# Exploring a nanobody interface with a DUF433 protein

The target is a DUF433 domain-containing protein from Cyanophyceae, possibly a single domain of it: MTLDNYFEFLAPNDIRIKGHRIGIETILHEYLFKAKTAEEIAQTYKTLTLEQIYATILYYLQNQESVNQYIENWLNWSHEQ

The starting binder is a nanobody (VHH): EVQLVESGGGQVETGGSLRLSCQASGSISSFDVMAWFRQRPGKEREFVATIIISSGVTTYGSSVKGRFTISRDNAKSTVYLQMNSLKPEDTAVYYCYALRPGSLSWGQGTQVTVSS

Co-folded model of the target and the binder:
């Protein structure tokens, strides 16, 4: 299974769930920082499937260094706004 | 809160096998995913294998697929990495990792050395 097929890589700082405007940073923030379960995230973002949410979590694990940097850059940007 | 302790590392010749264990201090059923990572000399930590605890679905890094197998024993609160057909490139410190909402845990690591 290729996880990349779940996402659209628009830019190095802009990775979205395919077919949606929702970026991986939104899902990972809910999961890692707000401690939301995949089921709770699906209730908040009703157009997303559990499969897409778990794919995002697995993508994070498989690409931890780059995704950690991605999330850090996103946090710095939002902090400056 | 949950501690992860790896064991089973050591020295082995090219083509050999090793089985790593990761013992959790509590039930592994509380985690969404458990995984193995490794850090080769002079390199960043890299993904090796994952297991989704509820379903048993596994994924592998391309360099180990077909040679390594991740598995779990819920009754023993343990995750395993069976490493077959080992190569010198597999020499690394191997880390156990556990993930649940809002919480991640790393083990201390266990050294695997594959000699030619």
């Amino acid at each position: 299974m290729t996880l990349d097929n779940y996402f659209e890589f628009l830019a190095p700082n802009d990775i979205r769930i395919k077919g949606h405007r929702i970026g991986i940073e939104t899902i990972l923030h809910e999961y890692l920082f707000k401690a939301k379960t995949a089921e709770e995230i699906a209730q908040t973002y009703k157009t997303l499937t559990l499969e897409q949410i778990y794919a995002t979590i697995l993508y994070y694990l498989q690409n931890q260094e780059s995704v950690n940097q991605y999330i850090e850059n996103w946090l710095n940007w939002s902090h400056e706004q | 809160e949950v501690q992860l302790v790896e064991s089973g590392g050591g020295q082995v010749e090219t083509g050999g096998s090793l089985r790593l264990s990761c013992q959790a201090s509590g039930s592994i059923s509380s985690f969404d995913v458990m995984a193995w990572f490794r850090q080769r000399p002079g390199k960043e930590r890299e993904f090796v294998a994952t297991i989704i605890i509820s379903s048993g679905v596994t994924t592998y890094g391309s360099s180990v697929k077909g040679r390594f197998t991740i598995s779990r024993d819920n009754a023993k609160s343990t995750v395993y990495l069976q490493m077959n057909s080992l190569k010198p490139e597999d020499t690394a410190v191997y880390y156990c990792y556990a993930l649940r909402p809002g919480s991640l845990s790393w083990g201390q690591g266990t050294q695997v050395t594959v000699s030619s």

Residues are numbered sequentially along each chain, without an antibody numbering scheme. Every structure and outcome here is computed, and none comes from a binding experiment.

The site is mostly helical. The nanobody's CDR3 lies against target Tyr31, Tyr60, Leu61 and Gln64 and reaches a loop formed by Ala35, Lys36 and Thr37. CDR1 meets target Tyr31, Leu58 and Leu61, while CDR2 hydrogen-bonds to Gln62. Framework residues also take part, including binder Glu44, which sits near the like charge of target Glu65.

Each candidate is made from the incumbent, the best design so far, and compared with it. All replacements are in the binder.

## Candidate 1

With p.Val33Pro + p.Pro101Ala, predicted affinity is much lower, and no reliable pose emerges. In the incumbent, CDR1 Val33 rests on target Leu58 and Leu61, while CDR3 Pro101 nestles against target Tyr31, Ala35, Lys36 and Thr37. Adding a proline constrains one loop and removing one loosens the other, so either replacement could disturb the fit.

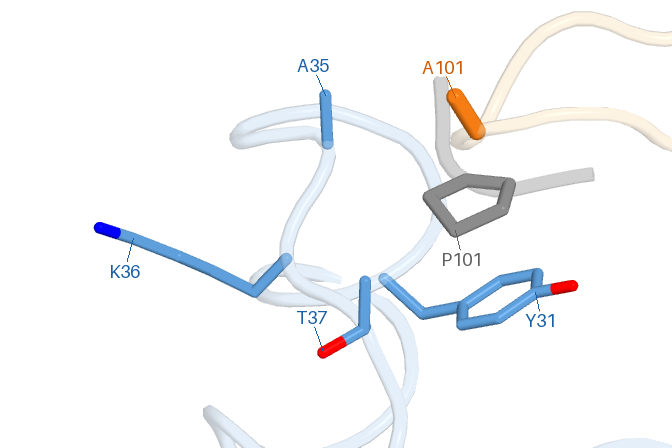
The p.Pro101Ala replacement is overlaid on the earlier pose, with the old side chain gray, the new one orange, and target Tyr31, Ala35, Lys36 and Thr37 blue. The close-ups each come from a single predicted structure, whose polar contacts are dashed; the text counts only contacts that most of the models share.

## Candidate 2

Predicted affinity falls sharply for p.Asp32Ala + p.Arg100Ser, which cannot be placed with confidence. CDR1 Asp32 packs against target Tyr31 and hydrogen-bonds to it, whereas CDR3 Arg100 only grazes that residue. Alanine has no side-chain acceptor, making position 32 the likelier cause, though the pair cannot be separated.

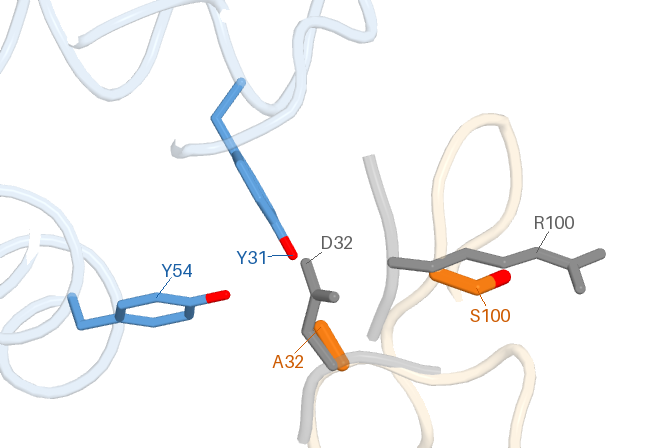
The overlay on the earlier pose shows p.Asp32Ala + p.Arg100Ser with target Tyr31 and Tyr54.

## Candidate 3

The pair p.Asp32Ile + p.Pro101Glu gives far lower predicted affinity and an uncertain pose. Isoleucine offers bulk but cannot reproduce the hydrogen bond from binder Asp32 to target Tyr31. Glutamate puts a flexible, charged side chain where a compact ring meets the target loop. Both plausibly hurt.

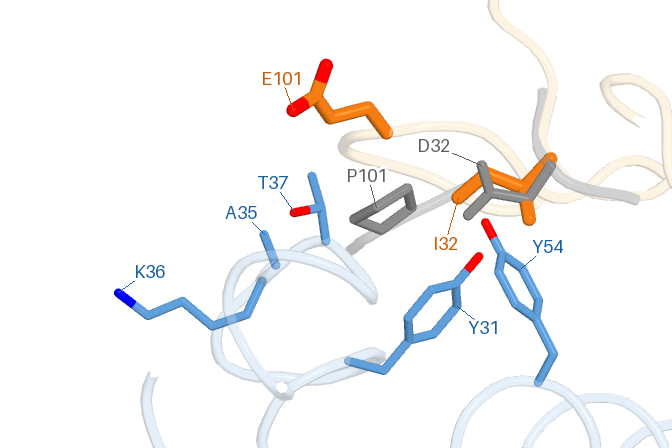
Target Tyr31, Ala35, Lys36, Thr37 and Tyr54 accompany p.Asp32Ile + p.Pro101Glu, overlaid on the earlier pose.

## Candidate 4

For p.Arg100Tyr + p.Gly102Leu, predicted affinity is much lower, with no dependable binding geometry. Binder Arg100 has little contact to lose, but CDR3 Gly102 forms a backbone-to-backbone hydrogen bond with target Tyr31. Such a close approach may leave little room for leucine.

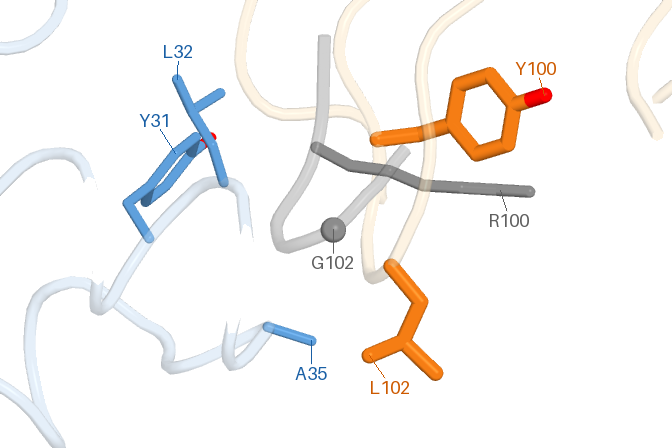
Here p.Arg100Tyr + p.Gly102Leu is laid onto the earlier pose beside target Tyr31, Leu32 and Ala35.

## Candidate 5

Predicted affinity is higher with p.Leu99Ile + p.Arg100Trp, and this candidate becomes the incumbent. Like the leucine before it, CDR3 Ile99 contacts target Tyr31 and Tyr60, but it exchanges Leu61 for Ile57. Binder Trp100 still only brushes target Tyr31.

Elsewhere, binder Asp32 gains packing and a hydrogen bond with target Tyr54, and binder Ala35 reaches target Leu61. Isoleucine branches closer to the backbone than leucine and may seat the loop better in this hydrophobic patch, although tryptophan could share the credit.

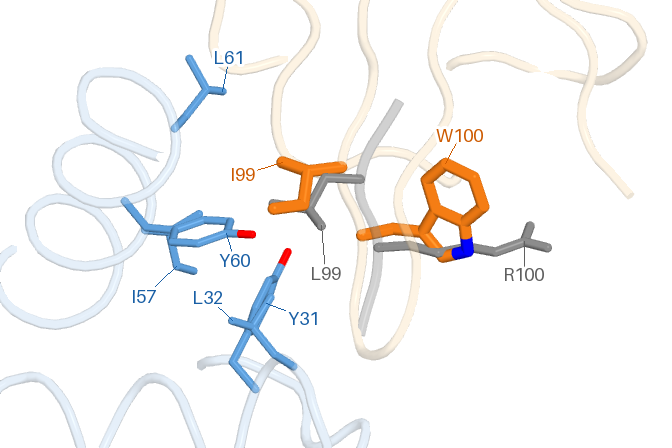
The close-up shows p.Leu99Ile + p.Arg100Trp with target Tyr31, Leu32, Ile57, Tyr60 and Leu61.

## Candidate 6

Introducing p.Val33Ile + p.Ser103Arg raises predicted affinity, and both replacements are carried forward. Binder Ile33 keeps valine's contacts with target Leu58 and Leu61 and adds Ile57. CDR3 position 103 has no persistent target contact before or after.

Binder Ile99 picks up target Leu61, while binder Ala35 loses it and the hydrogen bond from binder Asp32 to target Tyr54 disappears. One extra carbon filling hydrophobic space at position 33 is a reasonable explanation, but it is not tested alone.

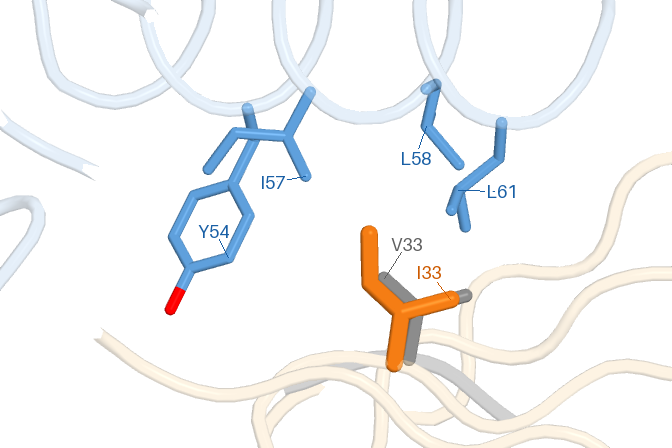
Target Tyr54, Ile57, Leu58 and Leu61 are drawn around p.Val33Ile.

## Candidate 7

With p.Phe31Leu + p.Ser54Phe, predicted affinity is essentially unchanged, so the incumbent stays. CDR1 position 31 makes no lasting target contact with either side chain. In CDR2, Phe54 packs against target Tyr54, which serine only skims. Meanwhile, target Leu61 gains binder Ala35 and loses binder Ile99. A new aromatic contact need not bring a net benefit.

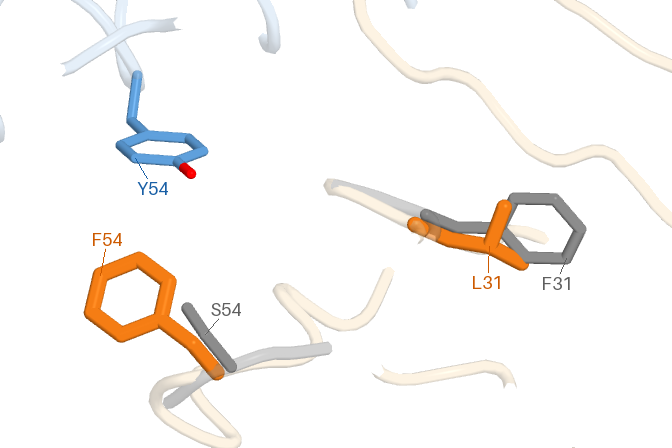
The replacements p.Phe31Leu + p.Ser54Phe appear with target Tyr54.

## Candidate 8

Predicted affinity drops steeply for p.Ile99Leu + p.Gly102Ala. Binder Leu99 retains target Tyr31 and Leu61 but loses Tyr60. Binder Ala102 preserves the backbone hydrogen bond to target Tyr31 and adds contact with target Ala35. These modest shifts hardly explain so large a loss. The added methyl group may crowd or strain the loop, alongside any cost of restoring leucine.

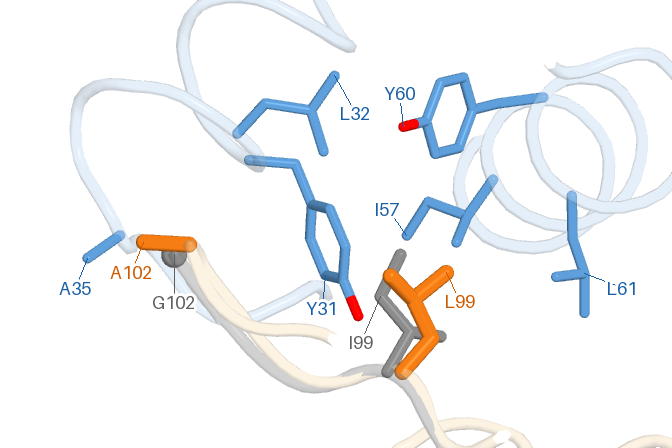
Target Tyr31, Leu32, Ala35, Ile57, Tyr60 and Leu61 are shown with p.Ile99Leu + p.Gly102Ala.

## Candidate 9

The combination p.Tyr97Asp + p.Trp100Gln has lower predicted affinity. At the base of CDR3, Tyr97 covers target Leu61, whereas Asp97 hydrogen-bonds to target Gln64 instead. Binder position 100 remains marginal to the interface. Target Leu61 also loses binder Ile99 while gaining binder Ala35. The new polar bond may be poor compensation for an aromatic ring over a hydrophobic side chain.

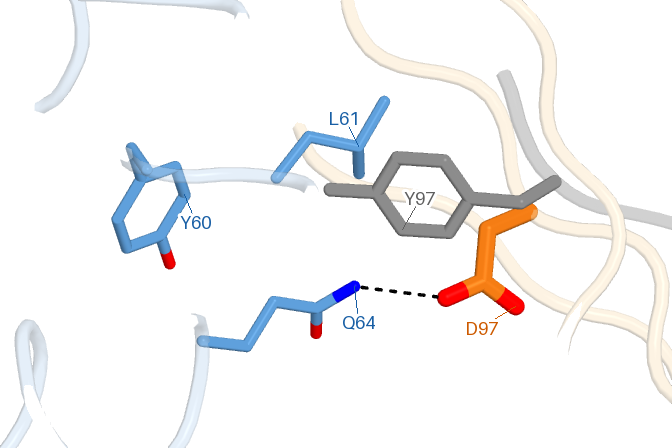
This view shows p.Tyr97Asp with target Tyr60, Leu61 and Gln64.

## Candidate 10

For p.Asp32Gln + p.Ile99Val, predicted affinity is far lower and the pose is unresolved. In the incumbent, binder Asp32 touches target Tyr31 and Tyr54, hydrogen-bonding to the former. Glutamine can also form hydrogen bonds but is longer and neutral. Valine shortens the side chain that spans target Tyr31, Tyr60 and Leu61. Keeping the general chemical class may not be enough when reach matters.

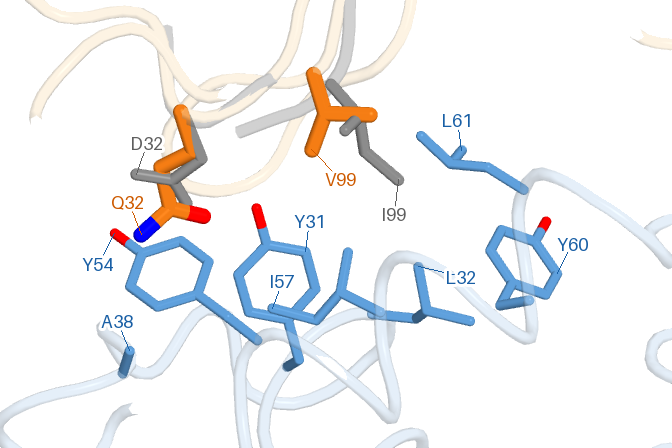
Overlaid on the earlier pose, p.Asp32Gln + p.Ile99Val appears with target residues including Tyr31, Tyr54, Tyr60 and Leu61.

## Candidate 11

Making p.Trp100Arg + p.Gly102Ala lowers predicted affinity greatly. Binder Arg100, like tryptophan, scarcely meets target Tyr31. Binder Ala102 again keeps the backbone hydrogen bond and touches target Ala35. Binder Phe37 gains target Gln62, and binder Glu44 moves away from target Glu65.

These contacts look harmless and do not account for the result. Alanine at 102 is shared with candidate 8, which suggests that glycine matters, although both candidates also undo an earlier replacement.

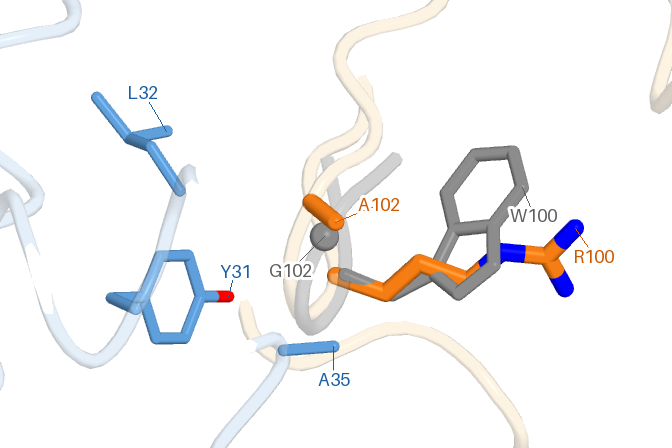
The close-up places p.Trp100Arg + p.Gly102Ala beside target Tyr31, Leu32 and Ala35.

## Candidate 12

Much lower predicted affinity follows p.Thr50Asp + p.Gly102Val, with no trustworthy pose. CDR2 Thr50 lies against target Leu58, where aspartate would bring a charge onto a nonpolar surface. Valine adds a branched side chain at the close backbone approach to target Tyr31. Either could be responsible.

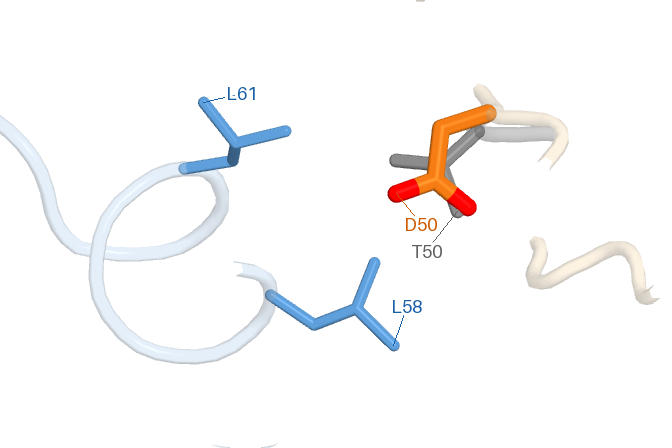
Target Leu58 and Leu61 are drawn with p.Thr50Asp, laid onto the earlier pose.

## Candidate 13

Predicted affinity is far lower for p.Ile52Leu + p.Thr59Met, and the model settles on no clear pose. Both positions are in CDR2, where Ile52 packs against target Tyr54 and Thr59 hydrogen-bonds to target Gln62. Leucine changes the shape of the first contact, and methionine removes the hydroxyl suited to the second.

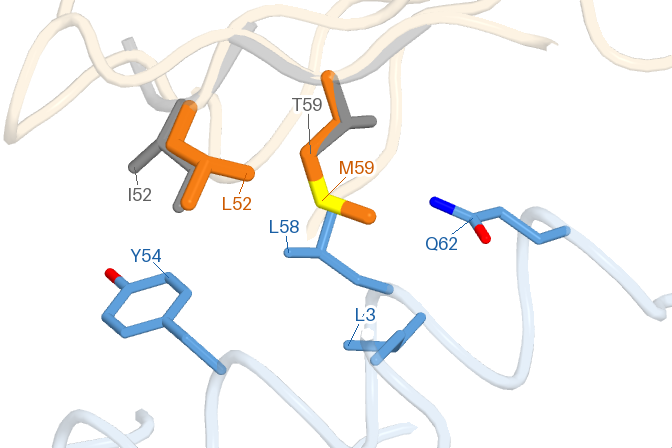
The overlay on the earlier pose shows p.Ile52Leu + p.Thr59Met with target Leu3, Tyr54, Leu58 and Gln62.

## Candidate 14

With p.Ser54Phe + p.Leu104Ser, predicted affinity is higher, giving a new incumbent. Binder Ser54 and CDR3 Leu104 only graze target Tyr54 and Tyr60, respectively, and neither new side chain holds a steady contact. Elsewhere, binder Asp32 regains its hydrogen bond to target Tyr54, and binder Phe37 packs against target Gln64.

The benefit may therefore be indirect. Phe54 also appears in candidate 7 without a gain, but its different partner there prevents assigning the credit to Ser104.

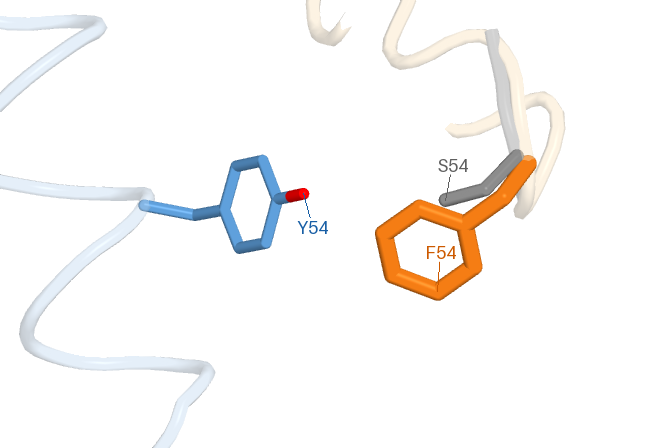
The replacement p.Ser54Phe is shown with target Tyr54.

## Candidate 15

The pair p.Asp32Ile + p.Ile99Gln sends predicted affinity much lower and leaves the pose in doubt. Binder Asp32 now hydrogen-bonds to both target Tyr31 and Tyr54, which an isoleucine side chain cannot do. Glutamine at 99 brings a polar amide to the patch formed by target Tyr31, Tyr60 and Leu61. Each position appears to receive the chemistry that suits the other.

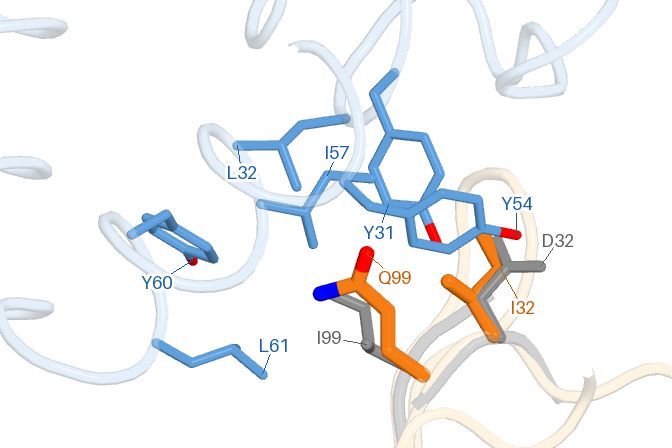
Laid onto the earlier pose, p.Asp32Ile + p.Ile99Gln appears with target Tyr31, Leu32, Tyr54, Ile57, Tyr60 and Leu61.

## Candidate 16

Predicted affinity is much lower with p.Tyr97Arg + p.Pro101Ile, and the nanobody adopts a different pose. Binder position 97 leaves target Leu61 for a hydrogen bond to the backbone of target Ala35 and a salt bridge with target Glu40. Binder position 101 leaves target Tyr31 and the adjacent loop for Tyr54, Ile57, Leu58 and Leu61. The new contacts look attractive individually, but apparently do not make up for the original arrangement.

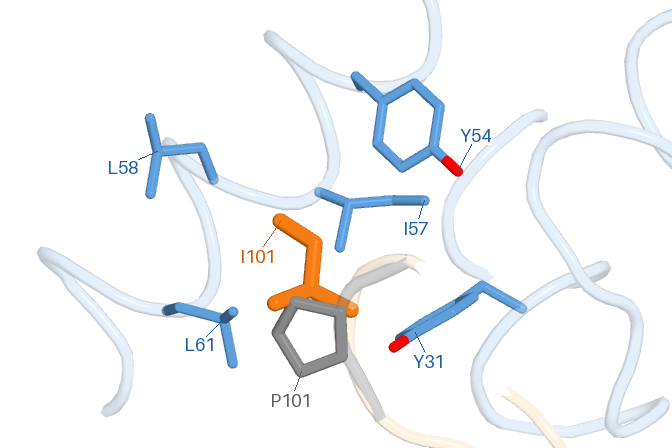
With the old binder laid onto the new pose, p.Pro101Ile is shown beside target Tyr31, Tyr54, Ile57, Leu58 and Leu61.

## Candidate 17

For p.Thr59Leu + p.Gly102Pro, predicted affinity falls a long way, and no convincing pose is found. Leucine lacks the hydroxyl with which binder Thr59 can bond to target Gln62. Proline restricts the backbone and has no amide hydrogen, so it may disrupt the pairing of binder position 102 with target Tyr31.

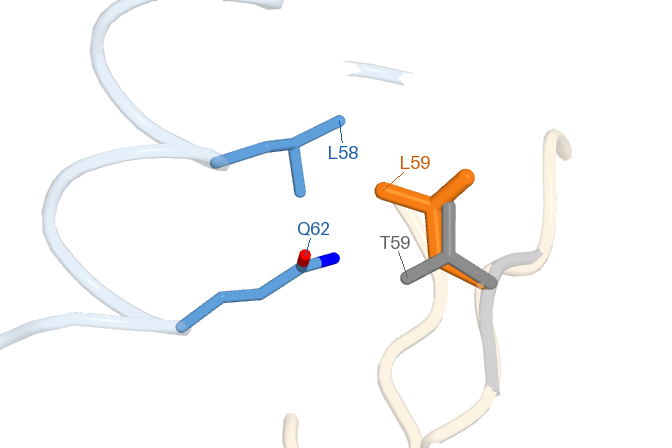
Target Leu58 and Gln62 accompany p.Thr59Leu, overlaid on the earlier pose.

## Candidate 18

Combining p.Asp32Val + p.Gly102Pro gives far lower predicted affinity, again without a secure pose. Valine cannot supply the side-chain hydrogen bonds to target Tyr31 and Tyr54, and proline alters the backbone at 102. The binder may thus lose two holds on target Tyr31 at once.

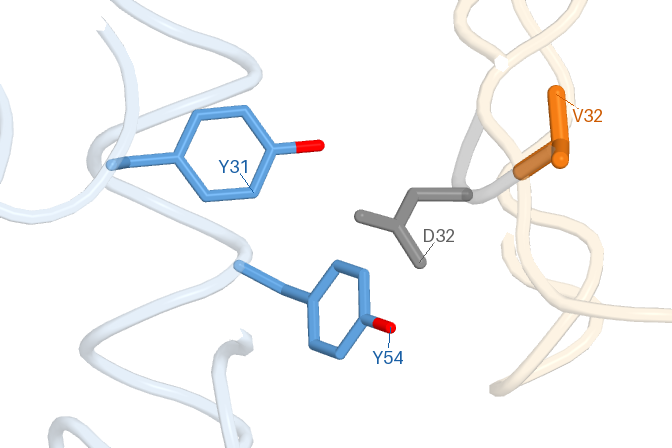
The overlay on the earlier pose shows p.Asp32Val with target Tyr31 and Tyr54.

## What the predictions favor

The best design is candidate 14: EVQLVESGGGQVETGGSLRLSCQASGSISSFDIMAWFRQRPGKEREFVATIIIFSGVTTYGSSVKGRFTISRDNAKSTVYLQMNSLKPEDTAVYYCYAIWPGRSSWGQGTQVTVSS

It carries p.Val33Ile + p.Ser54Phe + p.Leu99Ile + p.Arg100Trp + p.Ser103Arg + p.Leu104Ser. Its interface is modelled with confidence, and its predicted affinity is much higher than that of the starting nanobody.

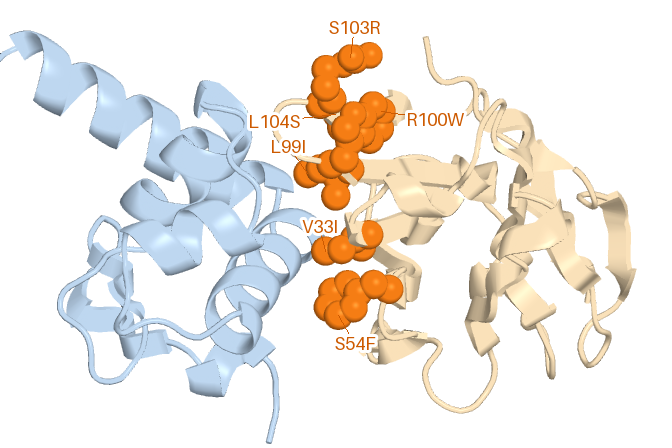
The whole final complex shows the target in pale blue and the binder in pale orange, with side chains that differ from the start as orange spheres.

Because replacements come in pairs, preferences at single positions remain inferences. Around target Tyr31, the predictions favor three binder residues: Asp32, a short acceptor that also bonds to target Tyr54; Pro101, a compact ring against the target loop; and Gly102, which permits a close backbone pairing. Every candidate altering one of these has much lower predicted affinity.

The hydrophobic surface formed by target Ile57, Leu58, Tyr60 and Leu61 appears to suit isoleucine at binder positions 33 and 99, with an aromatic ring at 97. In CDR2, the predictions favor keeping Thr50 against target Leu58, Ile52 against target Tyr54, and the hydroxyl of Thr59 near target Gln62. Binder positions 54, 100, 103 and 104 have little direct contact, and their contributions are unclear.

The predictions argue against charged or amide side chains on the hydrophobic patch, nonpolar substitutes for the hydrogen-bonding residues at binder positions 32 and 59, and anything larger than glycine at 102.